Side-chain changes in a minibinder against a bacterial DUF5615 domain-containing protein

The starting design is a 64-residue minibinder that lays a strand and a helix against the C-terminal part of its target, a bacterial DUF5615 domain-containing protein. All structures and outcomes here are model predictions, not experimental results.

Target: MKFLIDAQLPRRFCDWLALAGHDALHTLDLPMGNRTTDAEIIEFADGQDRIVVTKDDDFVQSHLVHGQPRRLLLVATGNISNRELEILMNKNLLNITTALDTSHYVEVGREKLVCHG

Starting design: NDPEEYIVIDFIKGIFYWQVGDKPLGIYPAEKSKKELKKLKRFIKYYLKLIRKHKLERLLKKLQ

In silico complex, binder last:
Amino acid sequence: MKFLIDAQLPRRFCDWLALAGHDALHTLDLPMGNRTTDAEIIEFADGQDRIVVTKDDDFVQSHLVHGQPRRLLLVATGNISNRELEILMNKNLLNITTALDTSHYVEVGREKLVCHG
Amino acid sequence: NDPEEYIVIDFIKGIFYWQVGDKPLGIYPAEKSKKELKKLKRFIKYYLKLIRKHKLERLLKKLQ
Repeated sequence: MKFLIDAQLPRRFCDWLALAGHDALHTLDLPMGNRTTDAEIIEFADGQDRIVVTKDDDFVQSHLVHGQPRRLLLVATGNISNRELEILMNKNLLNITTALDTSHYVEVGREKLVCHG
Repeated sequence: NDPEEYIVIDFIKGIFYWQVGDKPLGIYPAEKSKKELKKLKRFIKYYLKLIRKHKLERLLKKLQ
């Protein structure tokens, strides 16, 4: 699967996905870097058929109201260390990608996934 | 007032289900085998189609 990781998530998130055989880009590695706007993130991701991965509810609102980004993974864990996030993602990645195969909006929490239709 | 509908994969209880408002329906055990991932995929595919159909039906009623 192809992903675009929002700047609020660690760059090593891309490494976790890449080790599992996925194509992952980080927003900070885009031409505008830390100045990349939400609209630019959405345009880049939807243009390449990438799943936007974010902690930011603003992307959820834009998805629900405008259908943009077309594909969204919300990290709905609350405050979480990078180590705890790594364990969560690696442990559940097959379930997460299975959910994303058919759902355009998935939430990953500490205890569960939620798949929206 | 439309009930929220979504699918839950619960890592703690090891189950997946279809949530309709306050009611969990179609509860199944979730295991990390290849066989269980196929069941999960079929479950998600079926109930997402149903959820989308319910949303469309409710929207069409509002357009009367």

The binder's first strand pairs with a target strand, with backbone hydrogen bonds from Ile7 to target Cys115 and from Ile9 to target Leu113. Binder Tyr6 and Val8 rest on target Val114 and Lys112. In the following loop, Phe11 bonds to the backbone of target Glu111 and nestles among target Leu88, Asn92, Lys112 and Leu113, while binder Ile12 leans on Glu111.

Along the binder's helix, Leu37, Leu40, Ile44, Lys45 and Leu48 cover the target from Leu94 to Ser103. Binder Lys41 forms a salt bridge with target Asp101, and binder Arg52 and Lys55 reach target Gly117. Each step changes the binder and is compared with the working design, the best so far.

Step 1. Is binding to the target preserved in the I9K+K41N variant? Prediction: No, it is greatly reduced. The model finds no reliable placement for the binder. Lys9 puts a charge where isoleucine lay against target Leu113, and neutral Asn41 cannot form the salt bridge to target Asp101. Either change could be responsible.

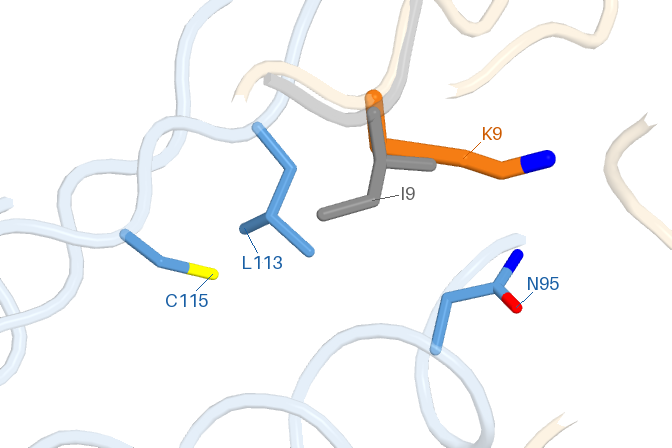
I9K beside target Asn95, Leu113 and Cys115, with the old side chain gray, the new one orange and target residues blue. The close-ups each come from a single predicted structure, whose polar contacts are dashed; the text counts only contacts that most of the models share.

Step 2. Will the target be bound less tightly after I9V? Prediction: No, about equally tightly. Valine keeps the backbone bond and side-chain contact with target Leu113. It is a carbon smaller than isoleucine but likewise branches at the beta carbon, a shape that suits strands. With no clear gain, the working design stays as it is.

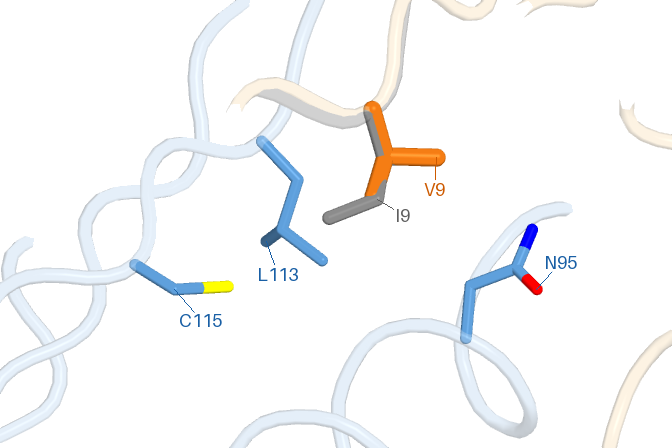
I9V beside target Asn95, Leu113 and Cys115.

Step 3. Could F11Q weaken the interaction with the target? Prediction: Unlikely; it should stay similar. Glutamine gives up the ring's packing against target Leu88, Lys112 and Leu113, but keeps the backbone bond to Glu111 and hydrogen-bonds to Asn92. That polar contact may offset the lost packing in this loop.

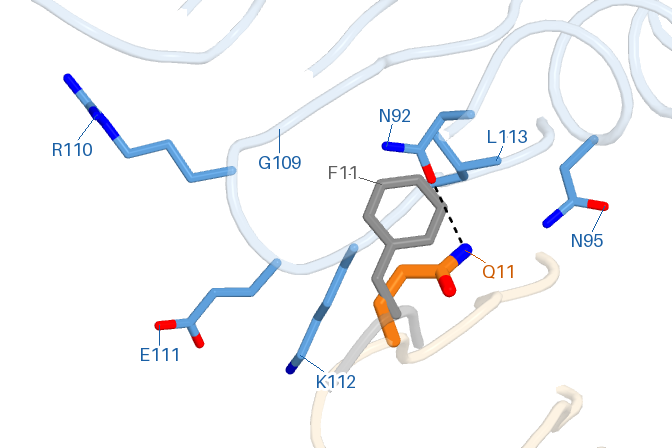
F11Q with target Asn92, Glu111, Lys112 and Leu113.

Step 4. Is binding preserved in the I7W+K45D variant? Prediction: No, it falls sharply. No dependable complex emerges. Tryptophan may crowd the strand pairing at target Cys115, while aspartate replaces a helix lysine that lay on target Thr102 and brings negative charge near Asp101. Their effects cannot be separated here.

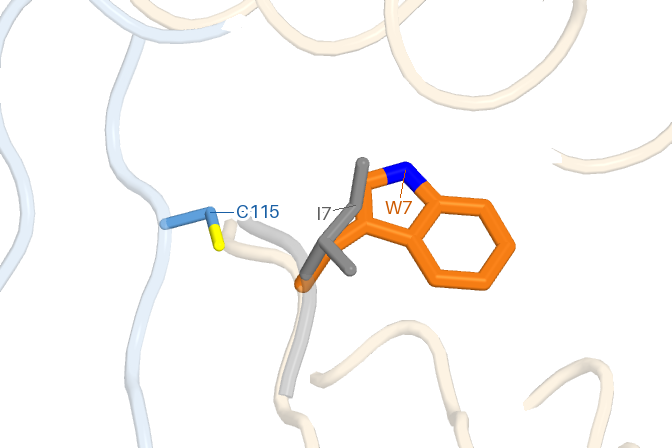
I7W beside target Cys115.

Step 5. Will the target be bound less tightly after L37V? Prediction: No, about as tightly. Valine touches target Leu94 as leucine does, so this helix position seems not to need leucine's reach. The working design keeps Leu37.

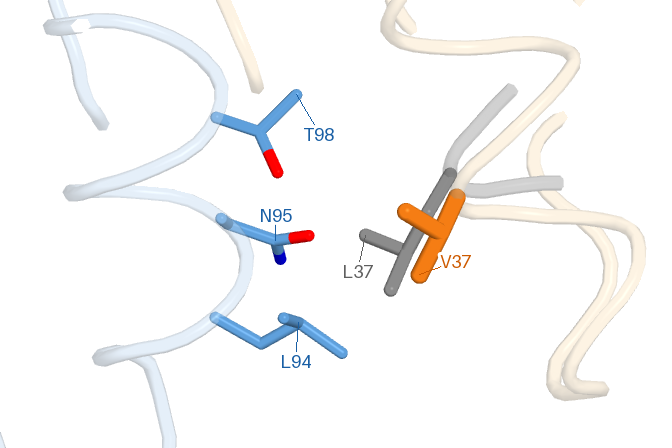
L37V with target Leu94, Asn95 and Thr98.

Step 6. Could I7A weaken the interaction? Prediction: Yes, it likely weakens it. The backbone bond to target Cys115 survives, so the contacts alone do not explain the drop. Alanine favors strands less than isoleucine and buries less surface, which may leave the pairing less well supported.

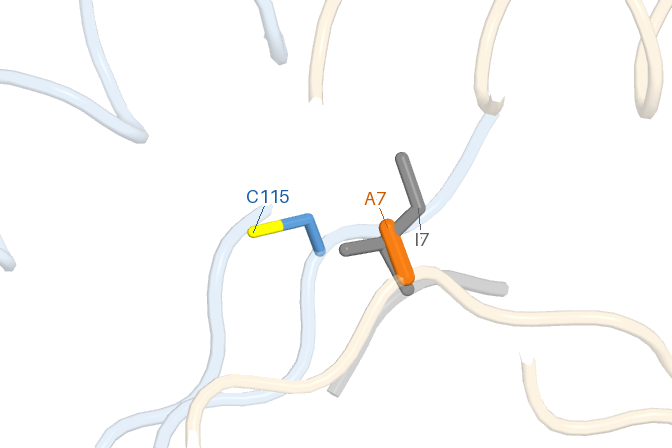
I7A beside target Cys115.

Step 7. Is binding preserved in the I9M variant? Prediction: No, it is reduced. Methionine keeps the backbone bond to target Leu113, but its side chain leaves that leucine for target Asn95. A flexible, unbranched chain probably fits this strand site less well, and new contacts elsewhere, such as binder Tyr6 on target His116, do not make up the difference.

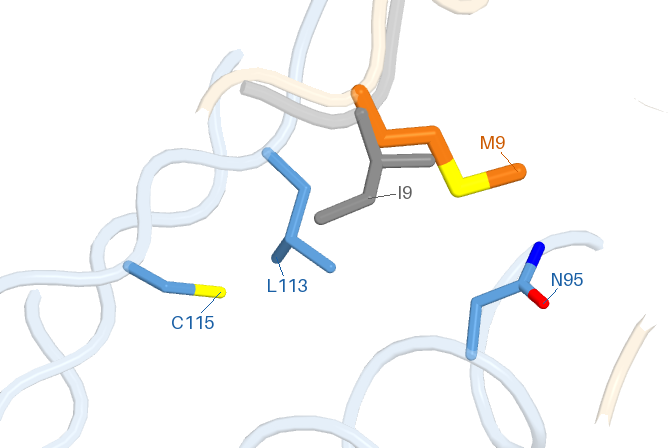
I9M with target Asn95, Leu113 and Cys115.

Step 8. Will the target be bound less tightly after I7R? Prediction: Yes, far less tightly. This change alone, at the residue paired with target Cys115, leaves the binder's placement uncertain. Taken with the alanine result, it suggests that the site prefers a medium-sized hydrophobic side chain to a tiny one or a long, charged one.

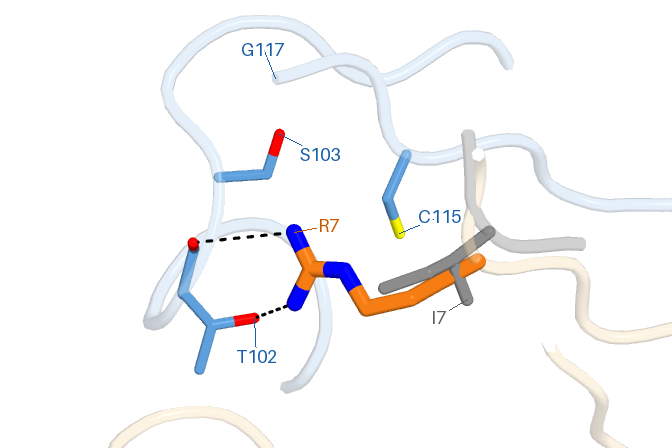
I7R with target Thr102, Ser103, Cys115 and Gly117.

Step 9. Could A30L weaken the interaction? Prediction: Unlikely; it should strengthen it. Ala30, in a binder loop, has no lasting contact with the target, and leucine only grazes target Asn95. Binder Lys41 also settles on target Thr98, but it does so in unimproved variants too. Leucine may fill space at the interface rim or steady the loop. A30L joins the working design.

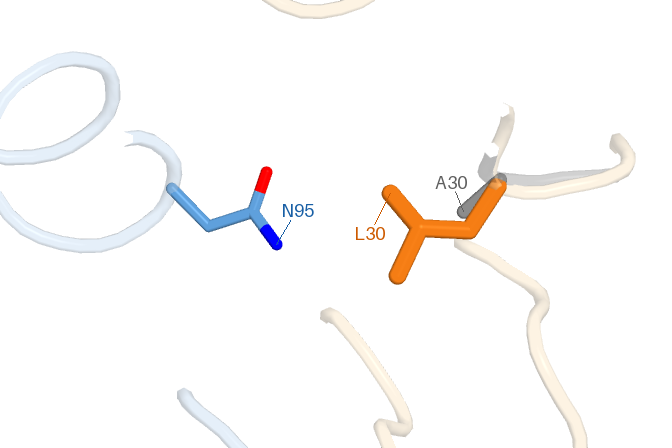
A30L near target Asn95.

Step 10. Is binding preserved when I9V is made with Leu30 in place? Prediction: Yes, essentially preserved. Valine again holds target Leu113 through backbone and side chain. Binder Phe11 now reaches target Val108, and binder Ile44 reaches target Cys115, without clear benefit. Ile9 stays.

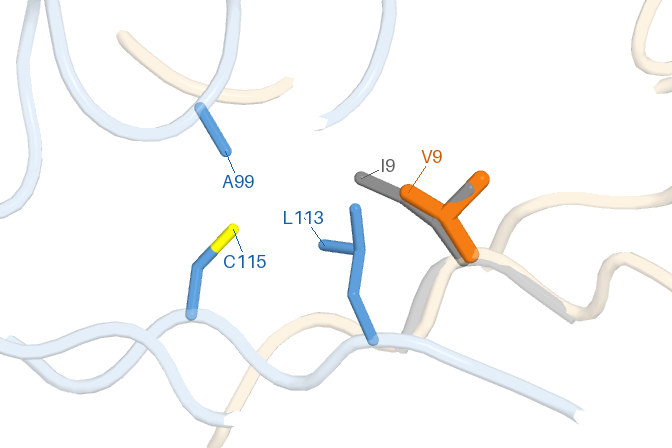
I9V with target Ala99, Leu113 and Cys115.

Step 11. Will the target be bound less tightly after I44M? Prediction: No, about equally tightly. Methionine keeps this helix position on target Ala99 and Thr102 and extends to Cys115. Meanwhile, binder Lys41 loses its salt bridge, binder Arg52 leaves target Gly117, and binder Lys55 shifts its hydrogen bond to target His116. Gains and losses appear to cancel, and Ile44 stays.

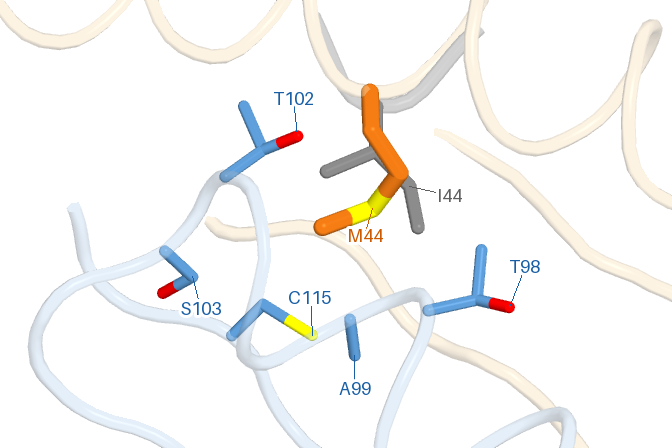
I44M with target Ala99, Thr102 and Cys115.

Step 12. Could F11P+R52Y weaken the interaction? Prediction: Yes, it likely weakens it severely. Proline, which has no backbone NH, loses the bond to target Glu111 and only skims the surface that phenylalanine covered. In the helix, Tyr52 loses arginine's hydrogen bond to the backbone of target Thr102 and its contact with Gly117. Each end of the interface suffers, so neither change can take sole blame.

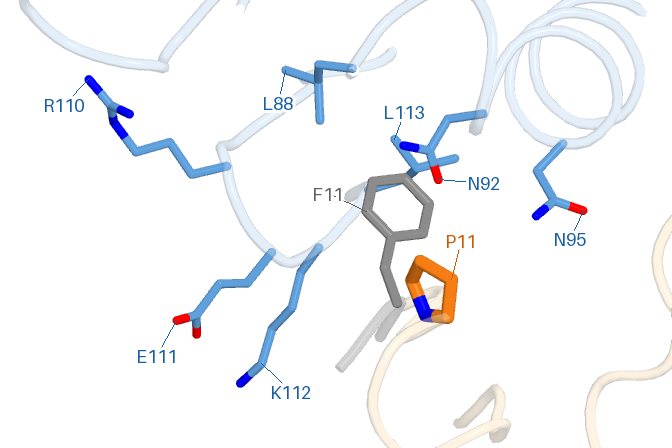
F11P with target Leu88, Asn92, Glu111 and Lys112.

Step 13. Is binding preserved in the L40D variant? Prediction: No, it is greatly reduced. Leu40 lies against target Thr98 where helix meets helix, and with aspartate there the binder has no convincing docked position. The likely cost is burying a charge in place of a hydrophobic side chain.

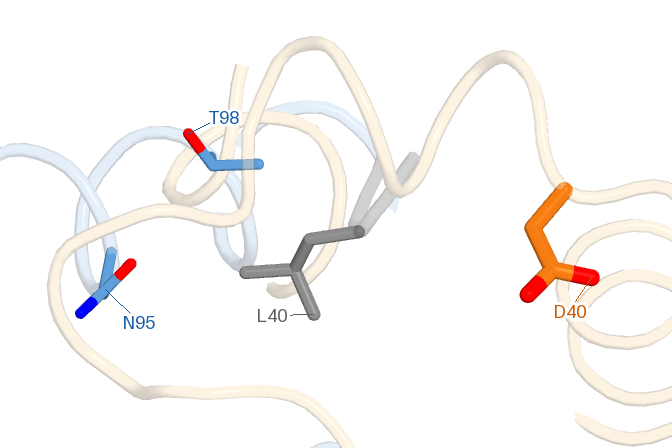
L40D, overlaid on the working design's pose, with target Asn95 and Thr98.

Step 14. Will the target be bound less tightly after F16Y+G26N? Prediction: No, more tightly. Position 16 lies in the binder's second strand and position 26 in a loop. Neither makes sustained contact with the target before or after, so contacts do not explain the gain. The added hydroxyl or the replacement of a flexible glycine might steady the binder's own fold. The pair enters the working design together.

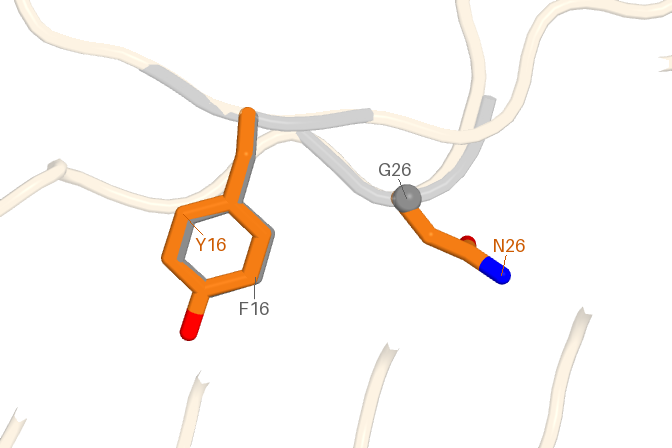
F16Y+G26N, with no target residue close enough to be drawn.

Step 15. Could F11L+L37R weaken the interaction? Prediction: Unlikely; it should stay similar. Leu11 no longer reaches target Leu88, but keeps the loop's other packing and the backbone bond to Glu111. Arg37 still rests on target Leu94, plausibly through the hydrocarbon part of its side chain. Neither change is carried forward.

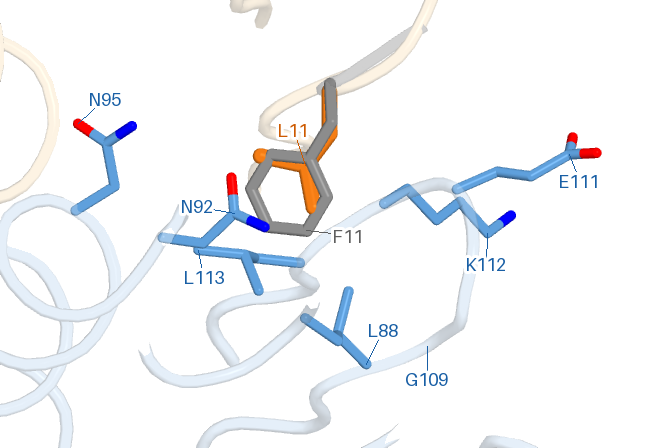
F11L with target Leu88, Asn92, Glu111 and Leu113.

Step 16. Is binding preserved in the F11I variant? Prediction: Yes, essentially preserved. Like leucine, isoleucine loses target Leu88 while staying against Asn92, Glu111, Lys112 and Leu113, with the backbone bond intact. An aromatic ring appears optional here, though the working design keeps Phe11.

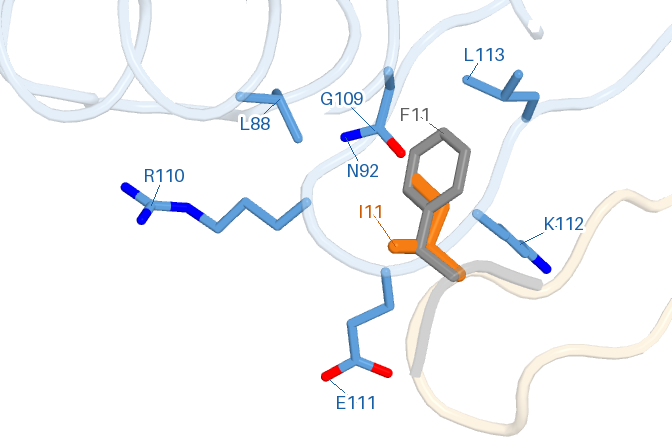
F11I with target Leu88, Asn92, Glu111 and Leu113.

Step 17. Will the target be bound less tightly after I9L+D10T? Prediction: Yes, far less tightly. The model cannot place this variant with any certainty. Leucine branches farther from the backbone than isoleucine and may fit poorly against target Leu113. Threonine removes the charge of a strand residue that only brushed target Glu111 and Lys112. The methionine result makes position 9 a suspect, but D10T may contribute.

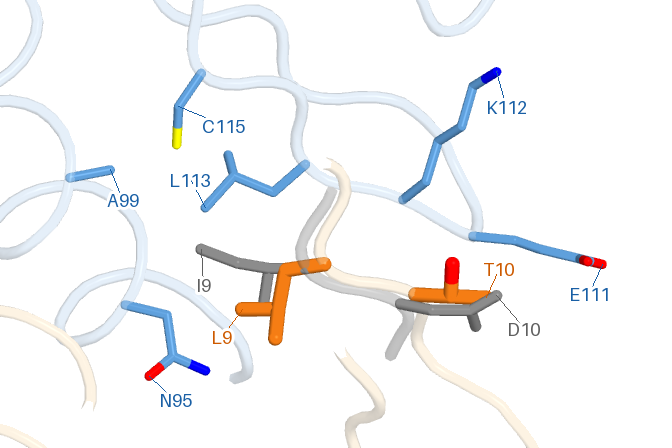
I9L+D10T with target Glu111, Lys112, Leu113 and Cys115.

Step 18. Could L40N weaken the interaction? Prediction: Yes, it likely weakens it greatly. Asparagine loses leucine's hold on target Thr98 and scarcely reaches Asn95. Farther along the helix, binder Arg52 and Lys55 let go of target Gly117. Since asparagine is neutral, charge is probably not the whole story with L40D: both replacements are polar and form helices less readily than leucine.

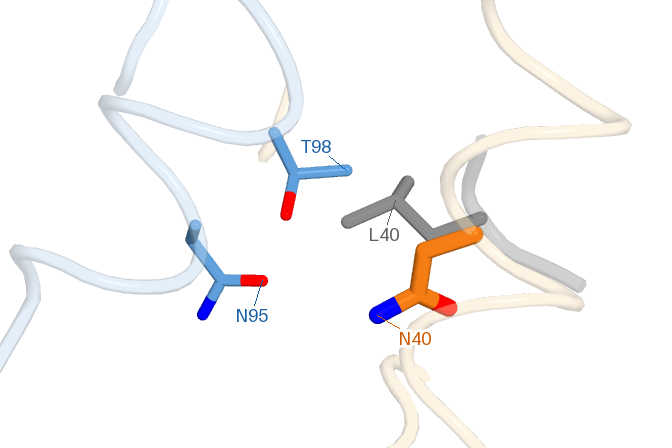
L40N with target Asn95 and Thr98.

Step 19. Is binding preserved in the F11H+I12T variant? Prediction: Yes, essentially preserved. His11 keeps most of the loop's packing and adds hydrogen bonds to the backbone of target Gly109, Glu111 and Lys112. Binder Thr12 stays on Glu111 and gains a backbone bond to it. In the helix, binder Leu37 moves from target Leu94 to Thr98, which binder Leu40 leaves. This shift may offset the new bonds, and the pair is not kept.

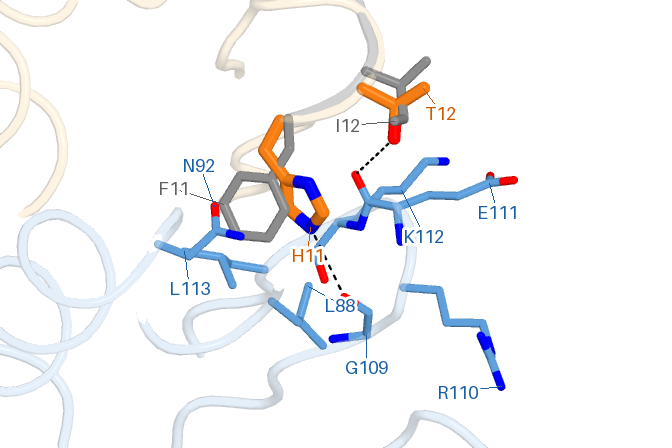
F11H+I12T with target Asn92, Gly109, Glu111 and Lys112.

The best design overall carries A30L+F16Y+G26N. It ranks far above the start, and its interface is predicted with confidence.

Final design: NDPEEYIVIDFIKGIYYWQVGDKPLNIYPLEKSKKELKKLKRFIKYYLKLIRKHKLERLLKKLQ

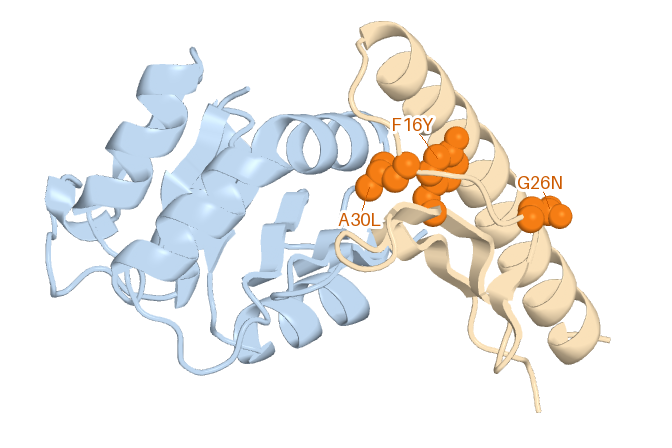
The whole final complex, with the target pale blue, the binder pale orange and the side chains changed by A30L+F16Y+G26N as orange spheres.

The predictions favor a binder that pairs its backbone with target Glu111, Leu113 and Cys115 and lays a helix across target Leu94 to Ser103. On the binder's strand, they favor beta-branched hydrophobic residues: isoleucine at position 7 and isoleucine or valine at 9. On its helix, they favor leucine at 40, facing target Thr98. Outside this core, they favor binder Leu30 and the Tyr16 and Asn26 pair, which help despite little or no target contact.

Other binder positions are more forgiving. Position 11 accepts phenylalanine, glutamine or isoleucine, and leucine or histidine in the pairs tried, all of which keep the backbone bond to target Glu111. Position 37 accepts leucine, valine or, alongside F11L, arginine, and position 44 accepts isoleucine or methionine.

The predictions argue against alanine or arginine at 7, methionine at 9, and aspartate or asparagine at 40. They also disfavor I9K+K41N, I7W+K45D, F11P+R52Y and I9L+D10T. Blame within those pairs is unresolved, but each alters a residue whose backbone pairs with the target.